Interviewer: Let's start with the surface the binder covers. The target is a thioredoxin-like protein from Sphingobacterium, and the sequence may be just one domain of it. What does that patch look like?

Designer: It mixes grease and charge. Target residues Tyr23 and Val97 offer something to pack against, while Lys27, Lys96, Lys114 and Lys120 make much of the rest positive. Loop residues Thr99, Asn116 and Thr117 add polar groups. The binder is a small helical protein, and its first two helices make the contacts. The structures and the outcomes alike are computed, not measured, so every effect on binding we discuss is a prediction.

Interviewer: For readers following along, here is the target: MASGGGGGHTADPAAASRKHYTYFHSKSTIKGLDPYYDYDEALAAAKEQKKPLLVDFTGWNCVNCRKMEAEVWSSPKVRAMLNNEFILVELYVDDKVLTLPESEHYVSKQTGKKINTVSKRNADFQISKFQSNSQPLYALLDNEGELLVPTGGAVYDIEKYAAFLQSGIDAFKAK

Interviewer: And here is the starting binder, our first incumbent: QKTLYERLKEAREEVADAIQYLTDLLDDVGGGADAEIIKRMIKDLQSIFFSLDAMIFYLEEQMQ

Structure prediction before any mutation:
Amino acid sequence: MASGGGGGHTADPAAASRKHYTYFHSKSTIKGLDPYYDYDEALAAAKEQKKPLLVDFTGWNCVNCRKMEAEVWSSPKVRAMLNNEFILVELYVDDKVLTLPESEHYVSKQTGKKINTVSKRNADFQISKFQSNSQPLYALLDNEGELLVPTGGAVYDIEKYAAFLQSGIDAFKAK
Amino acid sequence: QKTLYERLKEAREEVADAIQYLTDLLDDVGGGADAEIIKRMIKDLQSIFFSLDAMIFYLEEQMQ
Repeated sequence: MASGGGGGHTADPAAASRKHYTYFHSKSTIKGLDPYYDYDEALAAAKEQKKPLLVDFTGWNCVNCRKMEAEVWSSPKVRAMLNNEFILVELYVDDKVLTLPESEHYVSKQTGKKINTVSKRNADFQISKFQSNSQPLYALLDNEGELLVPTGGAVYDIEKYAAFLQSGIDAFKAK
Repeated sequence: QKTLYERLKEAREEVADAIQYLTDLLDDVGGGADAEIIKRMIKDLQSIFFSLDAMIFYLEEQMQ
């Protein structure tokens, strides 16, 4: 049986040490990118590198997310922006497997639901902070975790999406 | 006829569904001896899931 070390073909060796990286990245359809998969870790990296944070609320069963990745994120212009201008974090809202340690379990003040899995925490974060439960949702955040521009959704136009990303970059630089 | 790859992906999904079901069941059971047994079963299923996941990943690399 083959080893489960999915980080063996990553471009960035440091990425393999990221929380949940081996689990999510080995199954991800995003090629050529090395995202974070934990919000707190990603925000800390964004602070350290002095870059805005792109939060991508996504899902395994999200057809529109796959279409964005295939048709928009694949373009050289958008790919370069994603790689160079942002810290990227992928927050899956429909994962069935990863549980939280008991010390991290809580009851959502927003929904009243018990949050005991990574995906439930991601979904709770999305609705609590951004008042949206649909995916994809793209949030461009400053280093304090606050929105730079209004959130984006699926838009299958490379130039429109690039303009959205650029607006976040410009807002970040103006702070 | 389904390939080995396709059958393993189906098995992985069934295991993932079982994990989700048991995780939701913990909300209903609360604590105690029954909860501890269910937590152990979840960990065991996660181990099986990761083994399936690794095997599927290996097959996908061969298909490139």

Interviewer: The first design puts aspartate in place of Phe49, on the binder's second helix. What does that phenylalanine do, and what would you expect the replacement to do to binding strength?

Designer: Phe49 packs on the target's Tyr23 and Val97. The replacement probably weakens binding a great deal, so the incumbent stays. The model no longer settles on a trustworthy placement for residue 49. A likely reason is that a small, charged side chain can't replace an aromatic ring against greasy neighbours.

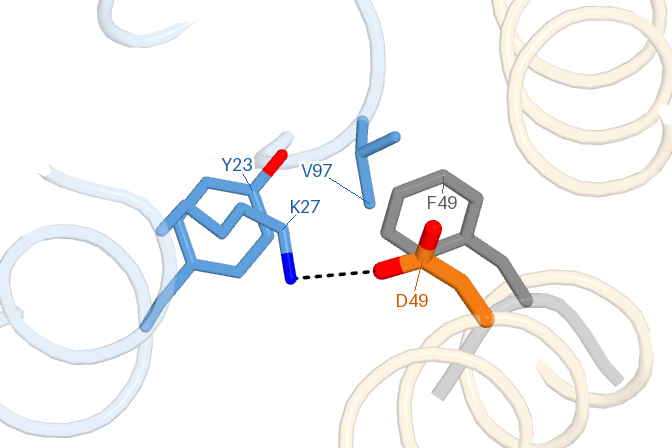
Aspartate in place of Phe49 (old side chain gray, new one orange, target blue), near target residues Tyr23, Lys27 and Val97. In every panel, a dashed line is a polar contact in that particular model; only those that persist from model to model count as bonds in the text.

Interviewer: Next is tyrosine in place of Thr23, on the first helix. How does that compare with the incumbent in affinity?

Designer: Thr23 packs on the target's Thr117, and its backbone hydrogen-bonds to Asn116. The tyrosine design is predicted to fall far short of the incumbent, which is kept. Again no reliable contacts emerge at the changed position. Tyrosine is much bulkier than threonine, so crowding is a reasonable suspicion.

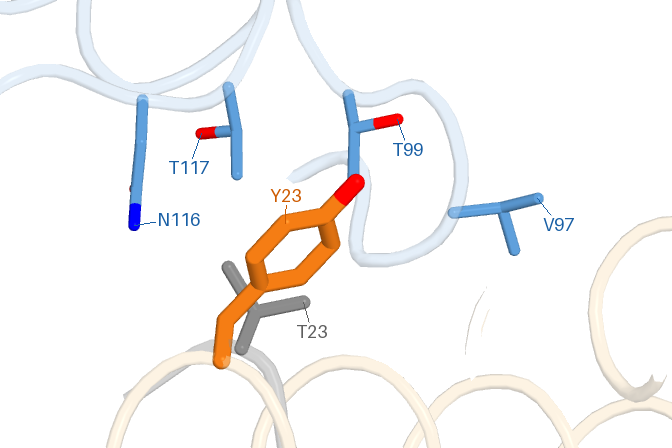
Tyrosine in place of Thr23, laid onto the earlier design's pose, with target residues Val97, Thr99, Asn116 and Thr117.

Interviewer: Now two replacements together, both on the second helix: phenylalanine in place of Asp34 and tyrosine in place of Phe49. How well should this design bind?

Designer: Asp34 has no steady contact with the target, and Phe49 packs on Tyr23 and Val97. Binding is probably better than before, and this design becomes the incumbent. Tyr49 keeps both neighbours and adds packing on the target's Lys27. Phe34 still touches nothing steadily. One blemish is that binder Arg12 now sits close to Lys27, positive near positive. Tyrosine keeps the ring and adds a polar group, which may suit a spot beside a lysine, but the pair was tried together, so the gain can't be assigned to either.

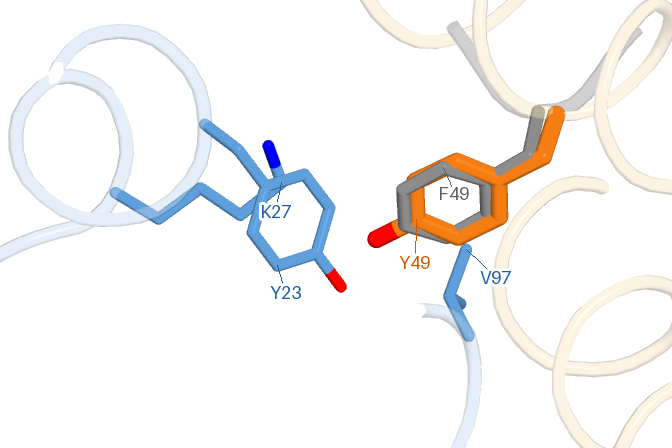
Tyrosine in place of Phe49, with target residues Tyr23, Lys27 and Val97.

Interviewer: With Phe34 and Tyr49 carried forward, the next design has phenylalanine in place of Asp27, on the first helix. How does it bind beside the incumbent?

Designer: Asp27 is busy: it forms a salt bridge with the target's Lys120, hydrogen-bonds to Asn116 and packs on Lys114, to which its backbone also hydrogen-bonds. The phenylalanine design is predicted to bind more weakly, so the incumbent stands. Phe27 still packs on Lys114 and Asn116, but the salt bridge and hydrogen bonds are gone. The likely cost is losing a negative charge among lysines.

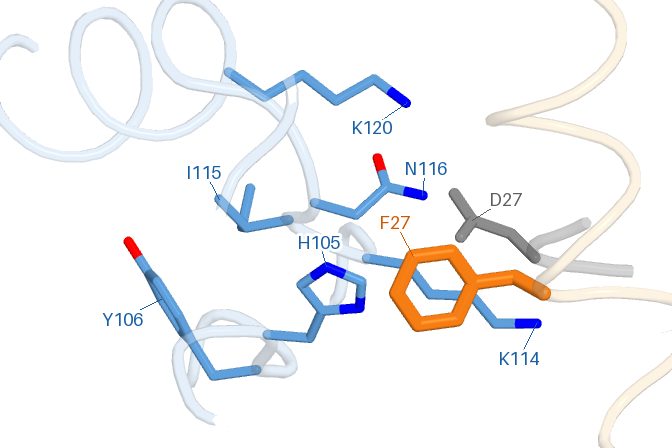
Phenylalanine in place of Asp27, with target residues His105, Tyr106, Lys114, Ile115, Asn116 and Lys120.

Interviewer: The same position changes again, with a partner: proline in place of Asp27 and glutamate in place of Gln46, on the second helix. What would that do to binding strength?

Designer: Asp27 has the contacts I just described. The side chain of Gln46 hydrogen-bonds to the backbone of the target's Val97 and to Thr99. Together the replacements probably weaken binding severely, and the incumbent is unchanged. Neither new residue gets a dependable set of contacts. Proline tends to disrupt helices, which may contribute, but this design can't separate the two changes.

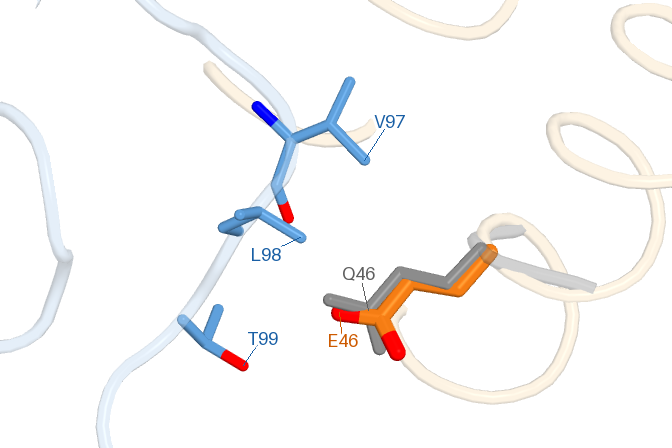
Glutamate in place of Gln46, laid onto the earlier design's pose, with target residues Val97, Leu98 and Thr99.

Interviewer: Then leucine in place of Gln46, by itself. How does its affinity compare?

Designer: The hydrogen bonds to Val97's backbone and to Thr99 are what is at stake. This design is expected to fall well below the incumbent, which remains. The modelled position of Leu46 can't be relied on. Leucine is close to glutamine in size but its side chain can't hydrogen-bond, so lost polar contacts are the natural suspect.

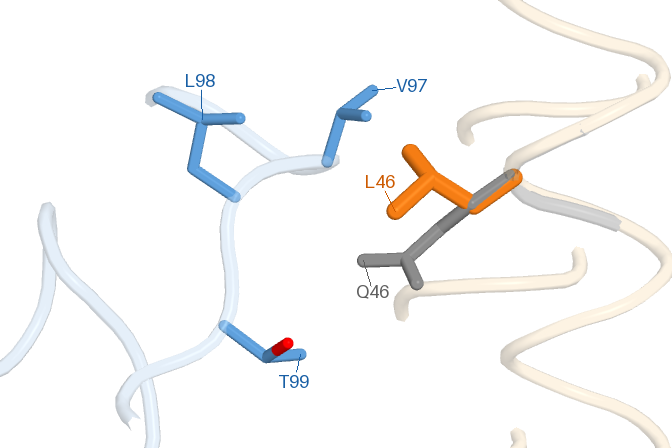
Leucine in place of Gln46, laid onto the earlier design's pose, with target residues Val97, Leu98 and Thr99.

Interviewer: Beside Tyr49 sits Phe50. With tyrosine in place of Phe50, how well does the binder bind?

Designer: Phe50 packs on the target's Tyr23 and Val97. Binding is probably about as good as before, so the incumbent is kept. Tyr50 still packs on Tyr23 but no longer on Val97, and Tyr49 loses its packing on Lys27. Keeping an aromatic ring may be enough to hold the balance here.

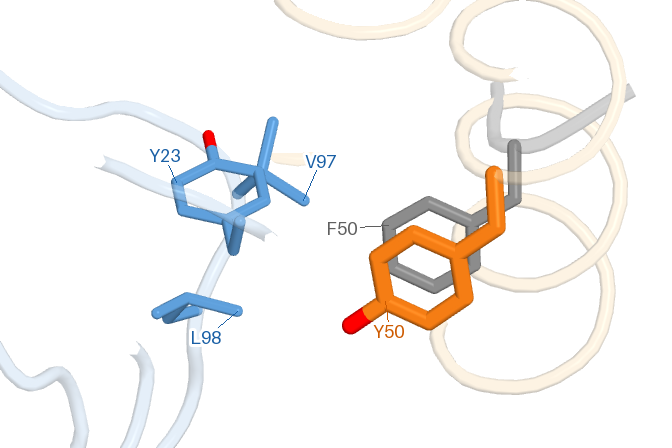
Tyrosine in place of Phe50, with target residues Tyr23, Val97 and Leu98.

Interviewer: Another pair: leucine in place of Asp27 and arginine in place of Gln46. How does this design bind relative to the incumbent?

Designer: These are the acid among the lysines and the glutamine that hydrogen-bonds to Val97's backbone and Thr99. The design is predicted to bind far more weakly, and the incumbent holds. Leu27 packs on Lys114 and Asn116, and Arg46 keeps only the hydrogen bond to Thr99. The whole pose shifts, and Phe50 loses Val97. Giving up a negative charge and adding a positive one looks ill-suited to so positive a surface, though the shares of blame are unknown.

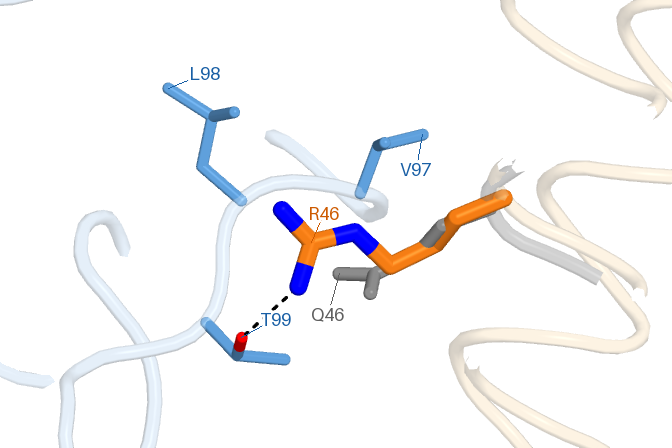
Arginine in place of Gln46, with target residues Val97, Leu98 and Thr99.

Interviewer: Now glutamate in place of Arg12, on the first helix, with tyrosine in place of Asp53, on the second. What effect on binding strength do you expect?

Designer: Both old residues lie near the target's Lys27: Arg12 as an unhelpful like charge, Asp53 in a salt bridge. The pair probably weakens binding sharply, so nothing is carried forward. Glu12 makes only marginal contact with Lys27. Tyr53 packs on Lys27 and hydrogen-bonds to Ser26, while Tyr49 swaps its packing on Lys27 for a hydrogen bond. The lost salt bridge may matter, but these contacts don't fully explain so large a drop.

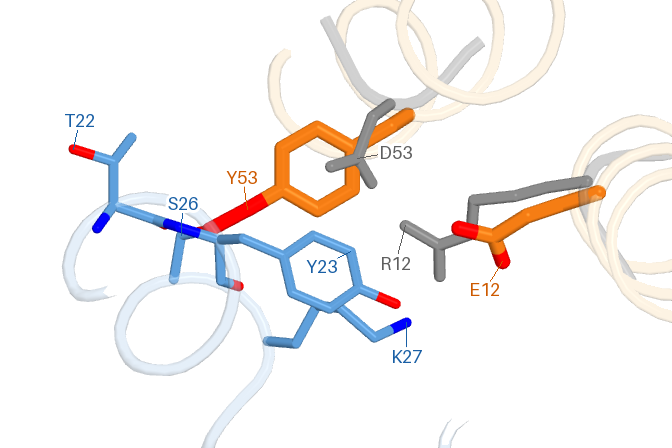
Glutamate in place of Arg12 and tyrosine in place of Asp53, with target residues Thr22, Tyr23, Ser26 and Lys27.

Interviewer: Back to the first helix, with isoleucine in place of Thr23. How does its affinity compare with the incumbent's?

Designer: Thr23 still packs on Thr117, with its backbone hydrogen-bonded to Asn116. The isoleucine design is predicted to outperform the incumbent and takes its place. Ile23 packs on Thr99 and Thr117. That comes despite losing the backbone hydrogen bond, a salt bridge from binder Asp24 to Lys120, and Tyr49's packing on Lys27. Isoleucine is greasier than threonine yet far smaller than tyrosine, which may be why it fits.

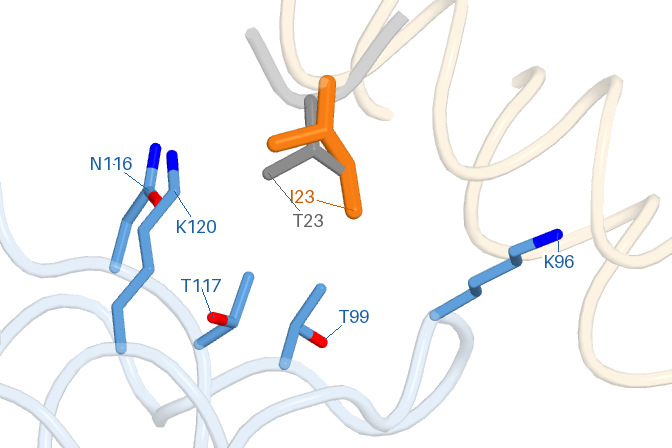
Isoleucine in place of Thr23, with target residues Lys96, Thr99, Asn116, Thr117 and Lys120.

Interviewer: With Ile23 in the incumbent, the next design has tryptophan in place of both Ala16, on the first helix, and Tyr49. How well does it bind?

Designer: Ala16 packs on the target's Lys96, and Tyr49 on Tyr23 and Val97. Binding is probably much poorer than before, and the incumbent stays. The binder lands elsewhere: Trp16 packs on Gln110, Ile127, Ser128 and Gln131, and Trp49 on Ile127, Gln131, Ser132 and Asn133. Two very large side chains may not fit the original site, but which one displaces the binder is unclear.

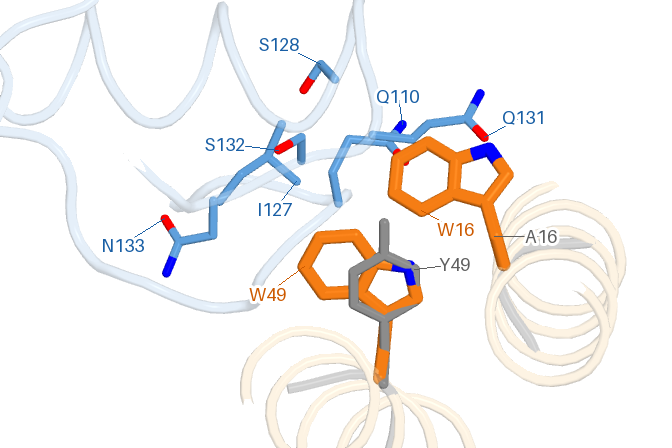
Tryptophan in place of Ala16 and of Tyr49, the old binder laid onto the new pose, with target residues Gln110, Ile127, Ser128, Gln131, Ser132 and Asn133.

Interviewer: Tyrosine in place of Gln46 comes next. How does that design bind compared with the incumbent?

Designer: Gln46 still holds Val97's backbone and Thr99 by hydrogen bonds. The tyrosine design is predicted to bind much more weakly, so the glutamine remains. No trustworthy contacts are modelled for Tyr46. Tyrosine can hydrogen-bond, but it is larger and shaped differently, so it may not replace glutamine's contacts.

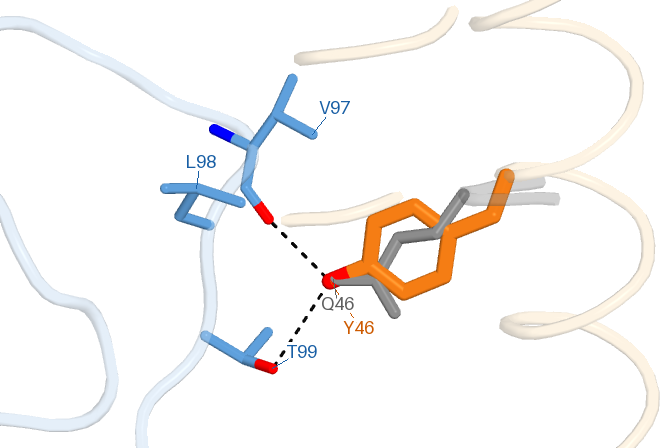
Tyrosine in place of Gln46, with target residues Val97, Leu98 and Thr99.

Interviewer: Two more on the second helix: tyrosine in place of Lys39 and histidine in place of Tyr49. What should they do to binding strength?

Designer: Lys39 forms a salt bridge with the target's Glu102, and Tyr49 packs on Tyr23 and Val97. Together they probably weaken binding greatly, and the incumbent survives. Tyr39 finds no steady partner, and His49 packs only on Val97. The pose shifts too, breaking the salt bridges of Asp27 with Lys120 and Asp53 with Lys27. Histidine's smaller, more polar ring may pack less well, but the pair leaves that open.

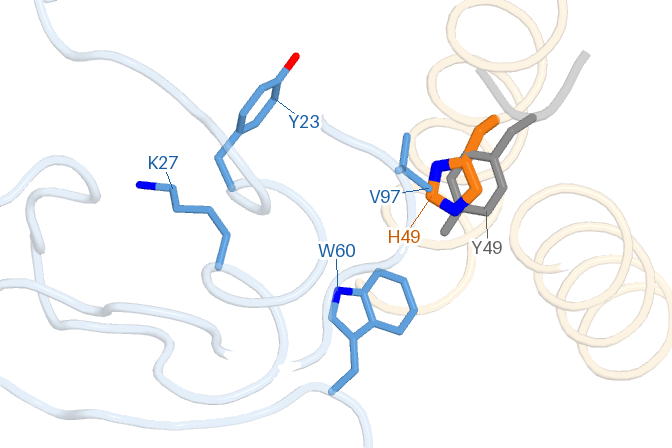
Histidine in place of Tyr49, with target residues Tyr23, Lys27, Trp60 and Val97.

Interviewer: Further along that helix, methionine in place of Phe57. How does the affinity compare?

Designer: Phe57 packs on the target's Ser26. The methionine design is predicted to beat the incumbent and replaces it. Met57 packs on Thr22 as well as Ser26, and Tyr49 regains its packing on Lys27. Methionine is slimmer and more flexible than phenylalanine, which may help it settle against these small residues.

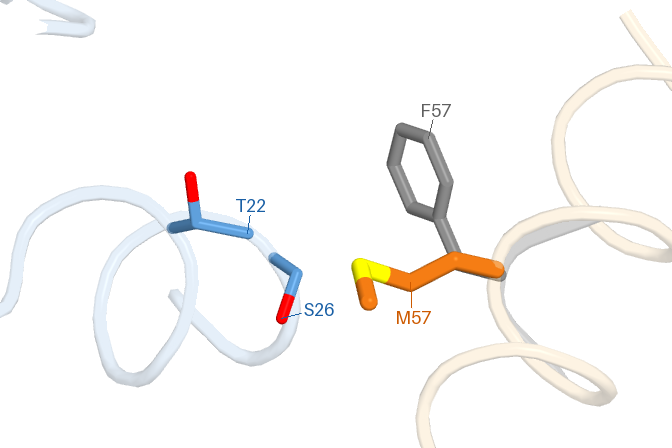
Methionine in place of Phe57, with target residues Thr22 and Ser26.

Interviewer: With Met57 on board, aspartate in place of Glu13, on the first helix. How well does this one bind?

Designer: Glu13 forms a salt bridge with the target's Lys96. Binding is probably about as good as before, so the incumbent is kept. Asp13 has the same charge on a shorter side chain and makes no steady contact. Binder Asp17 also pairs with Lys96, which may cover the loss.

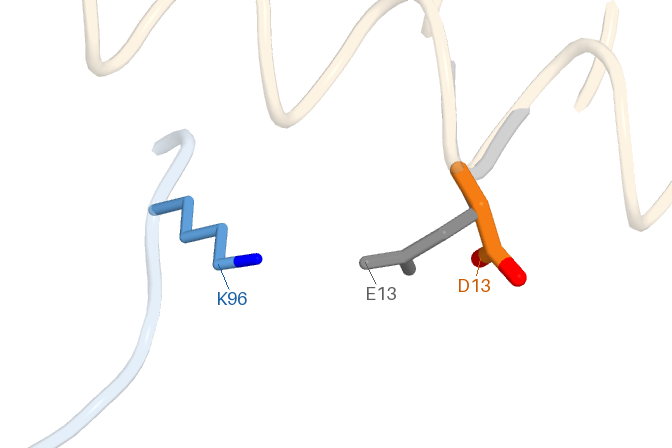
Aspartate in place of Glu13, with target residue Lys96.

Interviewer: Finally, glutamate in place of Lys39, on the second helix. How does it bind beside the incumbent?

Designer: Lys39 has its salt bridge with Glu102. The design is predicted to bind much as the incumbent does, and the incumbent stays. Glu39 makes no steady contact, as expected between two negative charges. That salt bridge seems to contribute little.

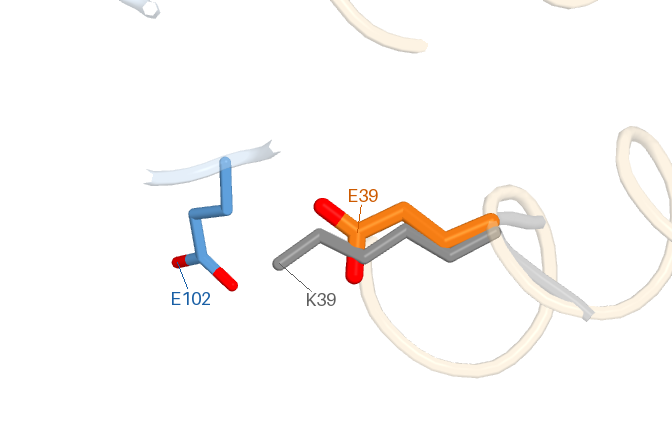
Glutamate in place of Lys39, with target residue Glu102.

Interviewer: So which design finishes on top?

Designer: The one with Phe34, Tyr49, Ile23 and Met57. It is predicted to bind far better than the starting binder, though whether it really binds is unknown. Its sequence: QKTLYERLKEAREEVADAIQYLIDLLDDVGGGAFAEIIKRMIKDLQSIYFSLDAMIMYLEEQMQ

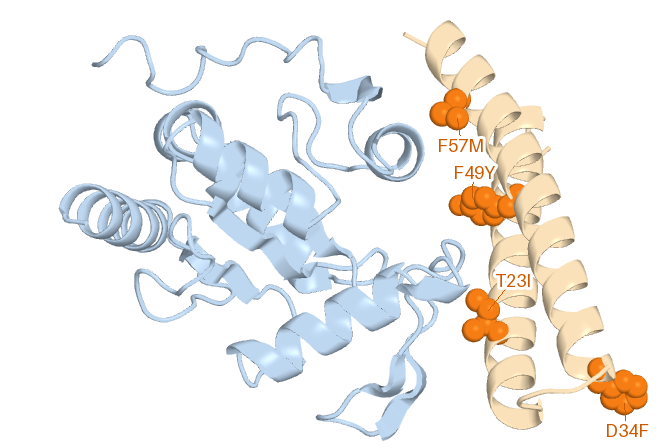
The whole final complex, target pale blue and binder pale orange, with the side chains that differ from the start as orange spheres.

Interviewer: What does this target want from a binder?

Designer: The predictions favor a greasy, aromatic centre ringed by negative charge. Position 49 wants a ring against Tyr23 and Val97: aspartate fails there alone, tyrosine does well alongside Phe34, and tryptophan and histidine fail only in mixed company. Position 50 accepts phenylalanine or tyrosine. Position 23 favors a compact, greasy side chain such as isoleucine, not a bulky tyrosine, and position 57 favors methionine.

Interviewer: And the polar positions?

Designer: Keep glutamine at 46: leucine and tyrosine each fail alone, and glutamate and arginine fail in pairs. Keep aspartate at 27, among the lysines, where phenylalanine alone is worse. Aspartate at 53 also looks worth keeping, though its one test came with a second change. Positions 13 and 39 are more forgiving, since losing either salt bridge changes little. Above all, avoid trading the hydrogen bonds at 46 or the negative charge at 27 for extra grease.